Designing a minibinder against a Pseudovibrio DUF4410 protein

The target is a DUF4410 domain-containing protein from Pseudovibrio.

Target sequence: MMLDRSKALVSVAVLVLTFGVTGCQTSSKDNVFDIAVEEQSGLRQVQSRTFKTKDKENTIQSVMITMQDMGFVIGNADKELGTVSGMKLDGYQLRMTVSVIPRMDGEMLVRANASYNNEPVDSEAAYTDYFKVLEQELKLPAQELG

Starting binder sequence: SEAIKRQILEVFRRYLEERGKPEAFEIHAEALERPAGEGAEIDARIFLSAPREQLGEFFADAQGAQREIDAQSPELRRAYRRLLVEVLLGDSQ

A model of the two together, with the target as the first chain:
Amino acid sequence: MMLDRSKALVSVAVLVLTFGVTGCQTSSKDNVFDIAVEEQSGLRQVQSRTFKTKDKENTIQSVMITMQDMGFVIGNADKELGTVSGMKLDGYQLRMTVSVIPRMDGEMLVRANASYNNEPVDSEAAYTDYFKVLEQELKLPAQELG
Amino acid sequence: SEAIKRQILEVFRRYLEERGKPEAFEIHAEALERPAGEGAEIDARIFLSAPREQLGEFFADAQGAQREIDAQSPELRRAYRRLLVEVLLGDSQ
């Protein structure tokens, strides 16, 4: 019984198909970062975290180092705007920009945005993996929004 | 230090020579040898809009050399990350 419907059509041989491969084909974006460890995820705000620090420059440095550790080559960094951009090429073009935005409460808001061949990466696991490594580099817990 | 920077540049030189493109070394060397804060100016606009093949060759070279640096020692790996911080941000604190 497989009523999940989207489109019914089922066939016999399909039952044994490795649909884990076909039906779960979001993996191309999920594996684009070189970090395999992932956090609990299920929240929509996984592209942003706050860190309790007033040191914007150190945060930007750590963002940049974290991107390099994940295999990105850094293309631009701007400490006034608080942005770091990089790219990773492995038969596809993965671009990533991370912004560091000071908050009034002594925190830095860090927001990551990536694209895979010019399409947005919406994998919660990928962003969670990025912030897990950044948390280790900063030696500060990455706090979810809210 | 200058000795570590020279070590990094030697990895780039060897990597590019082994791939038959020794002439590309000067582009990467210039990017890493500029004064702090005046590194390679891959402007965000150029990074996002440049022709793919032009960006692809530069970043593919840098990616390969970075992987070679990472394979040599933890010390050289860390030094390269800090060099890029100094080159691109102009301040390494």
């Amino acid at each position: 019984m497989m009523l999940d419907r989207s489109k019914a059509l089922v066939s016999v041989a399909v039952l044994v198909l490795t649909f884990g491969v076909t039906g779960c084909q979001t993996s191309s974006k999920d594996n684009v970062f070189d970090i395999a460890v992932e956090e609990q995820s299920g929240l929509r705000q996984v592209q942003s975290r706050t860190f309790k620090t007033k040191d914007k420059e150190n945060t930007i440095q750590s963002v940049m180092i974290t991107m390099q550790d994940m295999g990105f080559v850094i293309g631009n960094a701007d400490k006034e705007l608080g942005t770091v951009s990089g790219m990773k090429l492995d038969g596809y073009q993965l671009r990533m920009t991370v912004s560091v935005i000071p908050r009034m409460d002594g925190e830095m808001l860090v927001r990551a945005n990536a694209s895979y061949n010019n399409e947005p990466v919406d994998s919660e696991a990928a962003y969670t993996d990025y912030f897990k490594v950044l948390e280790q580099e900063l030696k500060l817990p990455a706090q979810e929004l809210g | 230090s200058e000795a570590i920077k020279r070590q990094i540049l030697e990895v780039f030189r060897r990597y590019l020579e082994e791939r038959g493109k020794p002439e590309a070394f000067e582009i990467h060397a210039e990017a890493l040898e500029r004064p702090a804060g005046e590194g390679a100016e891959i402007d965000a606009r150029i990074f996002l809009s440049a022709p793919r093949e032009q960006l692809g060759e530069f970043f593919a070279d840098a990616q390969g050399a970075q992987r070679e640096i990472d394979a040599q020692s933890p010390e050289l790996r860390r030094a390269y990350r800090r060099l890029l911080v100094e080159v691109l941000l102009g301040d390494s604190q």

All structures and binding effects here come from computed models of the complex, not from measurements.

The first mutant swaps D to T at position 91 of the binder, and predicted affinity falls sharply. D91 sits in the loop after helix 5, near the like charge of target E57. Removing that repulsion might seem useful, yet the mutant cannot be placed on the target with confidence. The contacts do not explain the loss, and the starting sequence remains the working design.

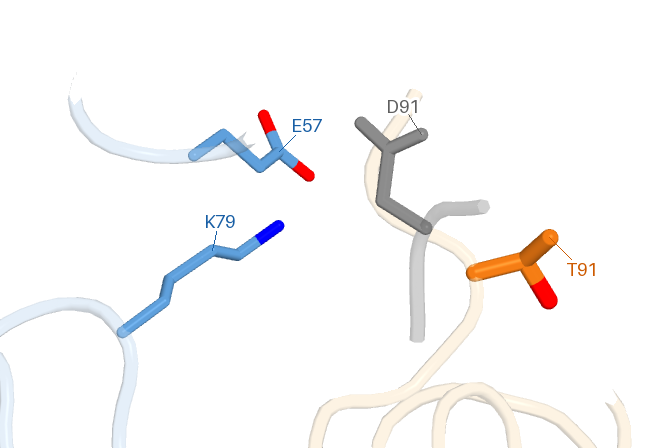
D to T at position 91, overlaid on the earlier pose, with the old side chain gray, the new one orange, and target E57 and K79 blue. Only one of the repeated predictions is pictured each time, with dashes for its possible hydrogen bonds; some don't hold up in repeat predictions, and the text doesn't count them.

Swapping G to R at position 56 is predicted to be strongly deleterious. G56, in helix 4, only grazes target L89, and the mutant has no reliable binding mode. A long, charged side chain may be hard to accommodate in this particular design, but so slight a contact offers little evidence. G56 stays.

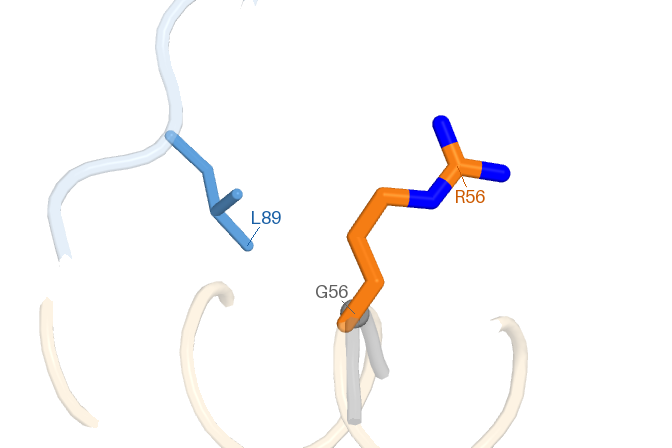
G to R at position 56, overlaid on the earlier pose beside target L89.

The next mutant combines F to I at position 59, L to V at position 84 and L to F at position 88. It is expected to be a much weaker binder. In the working design, F59 in helix 4 rests on target V73, G75 and M87. In helix 5, L84 brushes target M64 and Q68, while L88 lies against target M64 and I74. Reshaping these hydrophobic side chains together leaves no convincing complex, and no single swap can be blamed.

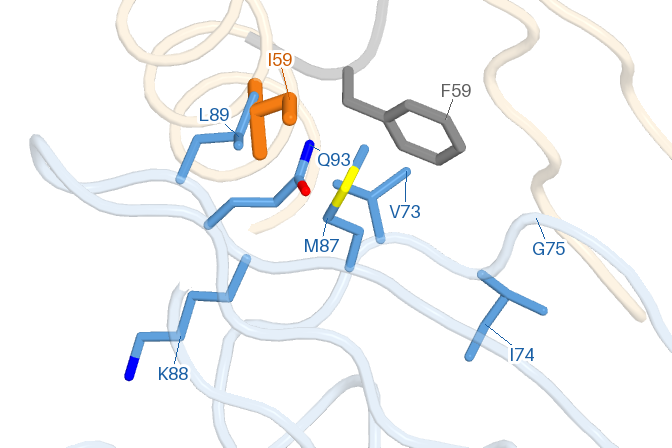
F to I at position 59, placed on the earlier pose among target residues including V73, G75 and M87.

With Q to M at position 66, predicted affinity drops steeply. Q66, in helix 4, hydrogen bonds to the target backbone at Q68 and F72. Methionine is similar in length but has no amide to donate such bonds, which may be why the mutant finds no dependable fit.

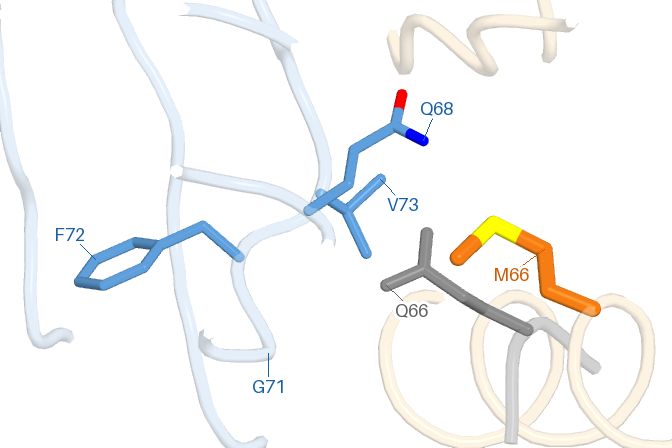
Q to M at position 66, with target Q68, G71, F72 and V73.

Combining D to V at position 43, L to V at position 84 and L to F at position 88 is predicted to be very harmful. D43, in helix 3, has no consistent target partner, while the two leucines sit by target M64. The mutant's placement is too uncertain to read new contacts. The helix 5 pair has now appeared in two poor mutants, which casts suspicion on it without separating its members.

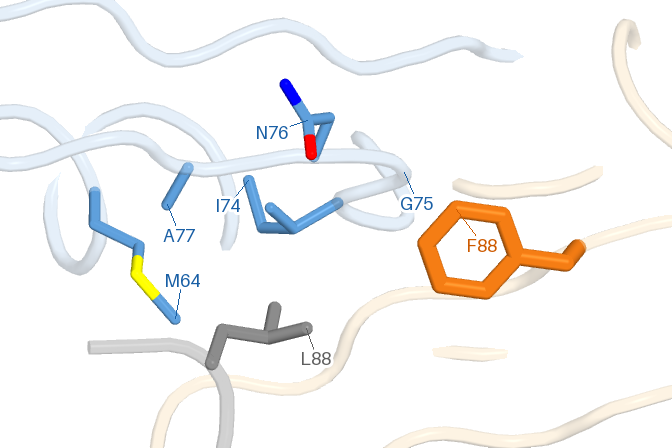
L to F at position 88, superimposed on the earlier pose with target M64 and I74 through A77.

A swap of L to N at position 48 is predicted to be beneficial, and this mutant becomes the working design. Neither side chain makes a lasting target contact from this spot in helix 3, although the binder shifts on the target. Trading a hydrophobic residue for a polar one may act indirectly, but the contacts give no clear reason.

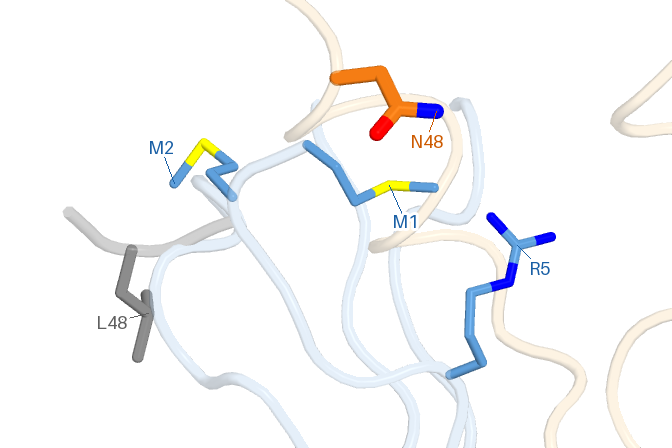
L to N at position 48, with the old binder overlaid on the new pose and target M1, M2 and R5 drawn.

The next mutant carries R to K at position 34, E to M at position 41 and R to A at position 81. It is expected to be a weaker binder and is set aside. Loop position 34 has no steady partner either way, and M41 in helix 3 only skims target G75. R81, in helix 5, lies along target I65 and Q68, hydrogen bonds to the Q68 backbone and forms a salt bridge with target D69. Alanine keeps only the I65 contact. The binder also moves, with its L88 leaving target M64 for N76 and A77. Losing R81 is the likeliest cost, though it is not tested alone.

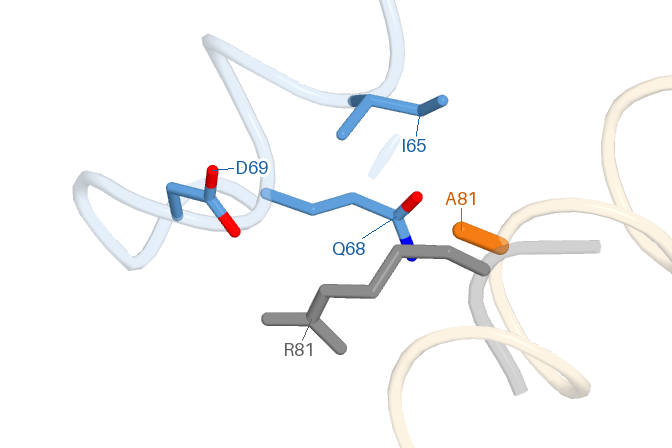
R to A at position 81, with target I65, Q68 and D69.

Changing Q to H at position 66 is predicted to be highly deleterious. In the working design, Q66 still hydrogen bonds to the backbone of target F72, whereas the mutant has no well-defined position on the target. Histidine can form hydrogen bonds, but its ring presents them with a different reach and angle. Together with the methionine result, this suggests that the site needs both glutamine's polarity and its shape.

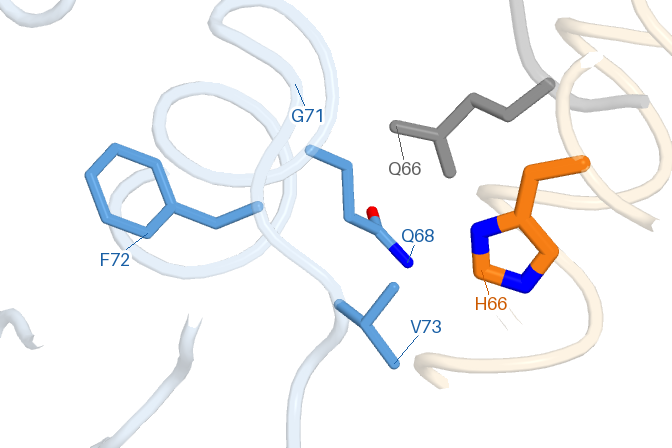
Q to H at position 66, beside target Q68, G71, F72 and V73.

Swapping N to R at position 48 is predicted to be neutral. Like asparagine, arginine forms no persistent contact with the target, so this position seems to accept quite different polar side chains. The working design keeps N48.

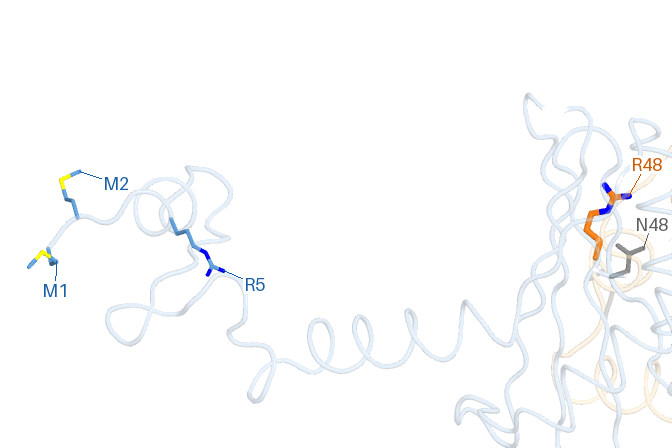
N to R at position 48, with target M1, M2 and R5.

When E to K at position 30, A to F at position 44 and L to Q at position 89 come together, predicted affinity falls a long way. E30 in helix 2 and A44 in helix 3 have no regular target contacts, but binder L89 in helix 5 nestles among target I60, Q61, A77 and K79. No trustworthy complex emerges. A polar amide may suit that partly hydrophobic site poorly, though the charge reversal or the added ring could also be responsible.

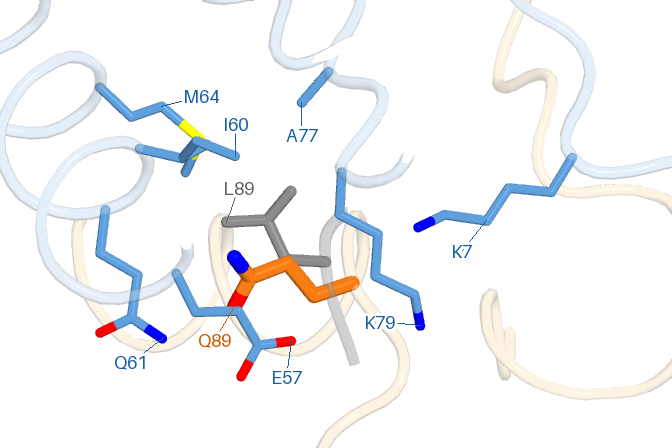
L to Q at position 89, overlaid on the earlier pose with target residues including I60, Q61, A77 and K79.

On its own, L to F at position 88 is expected to give a stronger binder, and it joins the working design. Leucine reaches target M64 and I74. Phenylalanine keeps both and, as the binder adjusts its position, adds target G75, N76 and A77. The broad ring probably covers this strand more fully. The earlier mutants containing F88 may therefore have suffered from their other swaps, such as the shared V84, or from lacking N48.

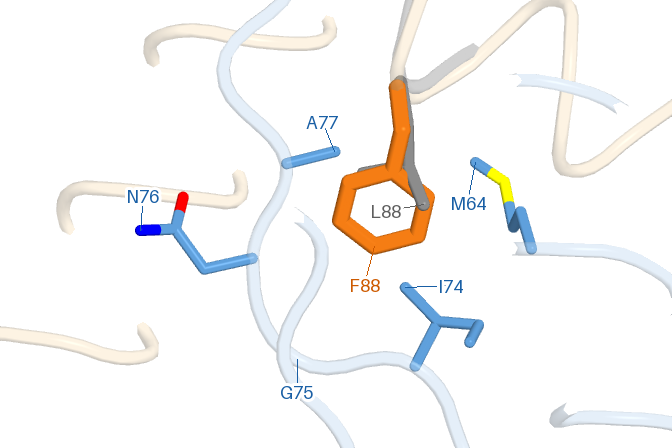
L to F at position 88, with target M64, I74, G75, N76 and A77.

A mutant with Q to D at position 63, R to L at position 67 and R to Q at position 77 is predicted to be severely harmful to binding. In helix 4, Q63 touches target V73 and L89 and hydrogen bonds to the latter's backbone, while R67 pairs with target D90. R77, in helix 5, pairs with target D69. The swaps remove both positive charges and add a negative one facing an acidic surface. That plausibly explains why no reliable arrangement is found, although each swap's share is unknown.

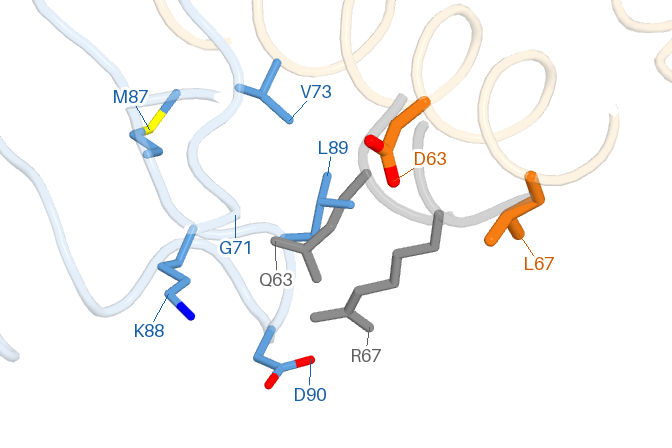
Q to D at position 63 and R to L at position 67, with target residues including V73, L89 and D90.

Next come F to I at position 59, P to K at position 74 and L to Q at position 84, and predicted affinity falls. Binder I59 keeps target V73 and M87 but trades G75 for L89. In helix 5, position 74 stays out of the interface and Q84 settles against target Q68. The binder shifts, losing the hydrogen bond from Q66 and the salt bridge from R67, and bringing its D91 near target E57. Losing the flat ring may reseat helix 4, but the other swaps could contribute. None is kept.

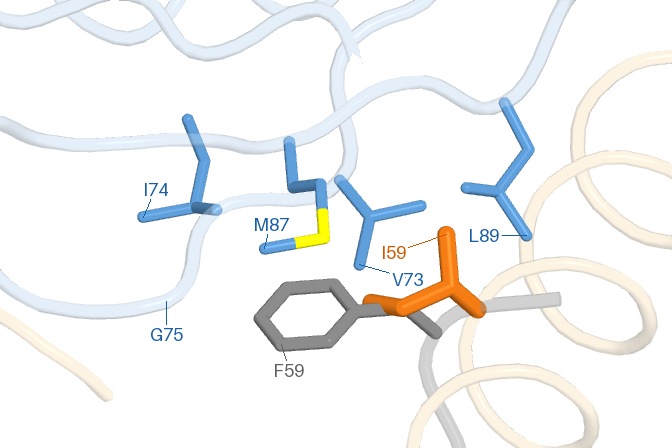
F to I at position 59, with target V73, I74, G75, M87 and L89.

Swapping F to R at position 47, F to K at position 59 and L to F at position 84 is expected to produce a far weaker binder. F47 in helix 3 and F59 both cover target G75, and F59 also meets target V73 and M87, while L84 makes only glancing contacts. The mutant cannot be positioned with confidence. Glycine leaves a flat patch that suits aromatic rings, so burying charges there is probably costly, though extra bulk at position 84 may matter too.

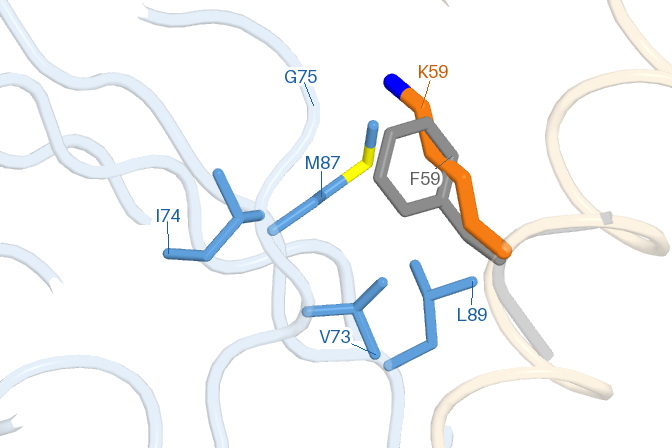
F to K at position 59, set on the earlier pose with target V73, I74, G75, M87 and L89.

The single swap L to A at position 89 is predicted to be strongly deleterious. Binder L89 contacts target I60, Q61, M64, A77 and K79, and its backbone hydrogen bonds to K79. Alanine could in principle keep that bond, yet no credible complex results. The leucine side chain thus appears to anchor the end of helix 5, and it stays.

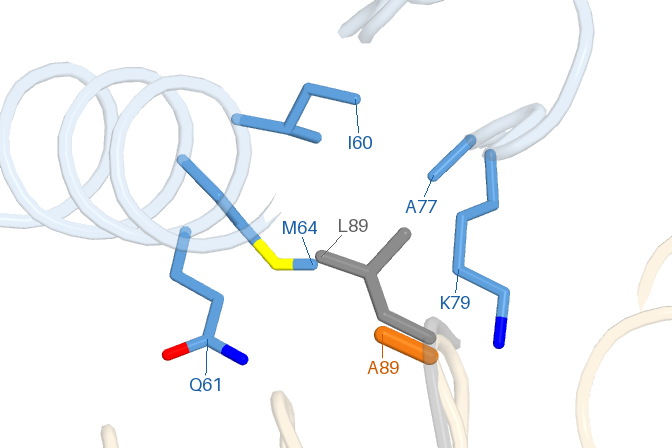
L to A at position 89, overlaid on the earlier pose with target I60, Q61, M64, A77 and K79.

Another mutant combines D to V at position 43, R to E at position 52 and G to R at position 56. Predicted affinity rises sharply, and all three swaps are kept. Where D43 had no steady partner, V43 rests on target G75. In helix 4, E52 gains a hydrogen bond to target Q93 that R52 lacked, and R56 only brushes target L89 and Q93. Binder A44 now forms a backbone-to-backbone hydrogen bond with target G75, and both A44 and F47 reach target N76. A small hydrophobic residue in place of a charge may let helix 3 sit closer to the strand. Still, no swap is isolated here, and V43 and R56 each appeared in a poor mutant earlier, so the surrounding sequence seems to matter.

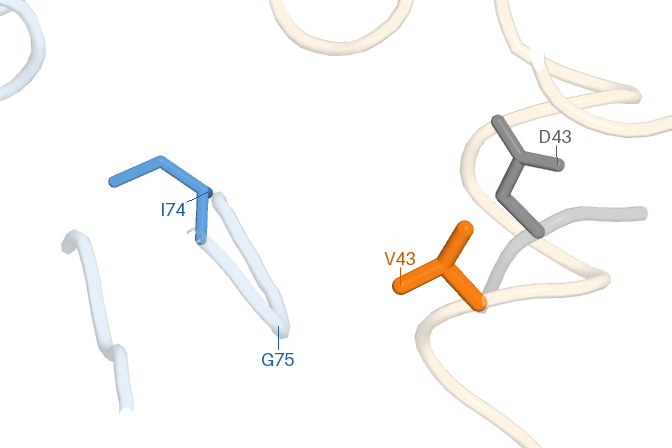
D to V at position 43, with target I74 and G75.

This mutant is the best design of the series and is expected to be a much stronger binder than the start. It differs by V43, N48, E52, R56 and F88.

Final sequence: SEAIKRQILEVFRRYLEERGKPEAFEIHAEALERPAGEGAEIVARIFNSAPEEQLREFFADAQGAQREIDAQSPELRRAYRRLLVEVFLGDSQ

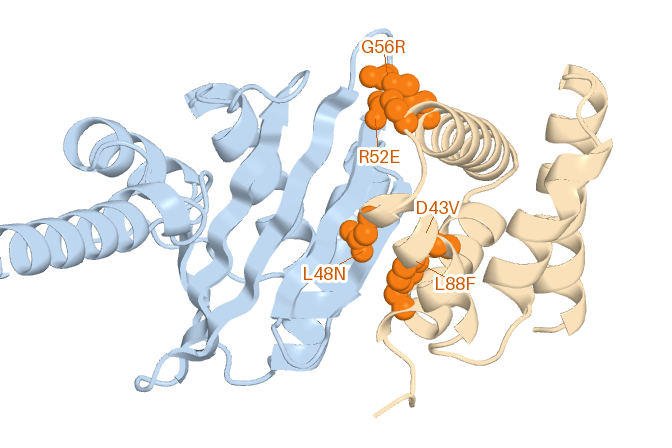
The whole final complex, with the target pale blue, the binder pale orange and side chains that differ from the start as orange spheres.

The predictions favor a binder that covers the target strand from V73 to A77, along with nearby M64 and M87, with hydrophobic side chains. In the best model, these include aromatic rings at binder positions 47, 59 and 88, with smaller residues at 43, 44 and 62. Binder V85 and L89 extend the packing onto the target helix, and position 89 appears to need the bulk of leucine.

Around that core, the models prefer glutamines at binder positions 63 and 66 to hydrogen bond with the target backbone. Arginine at 67 suits target D90, arginines at 77 and 81 suit target D69, and glutamate at 52 can reach target Q93. A polar residue is favored at binder position 48, despite having no steady contact.

The predictions argue against shrinking binder L89, replacing Q66 with methionine or histidine, or swapping D91 for threonine. Less certainly, because those swaps came in groups, they also discourage placing charges at 47 and 59, using valine at 84, or removing the arginines that face the target's aspartates.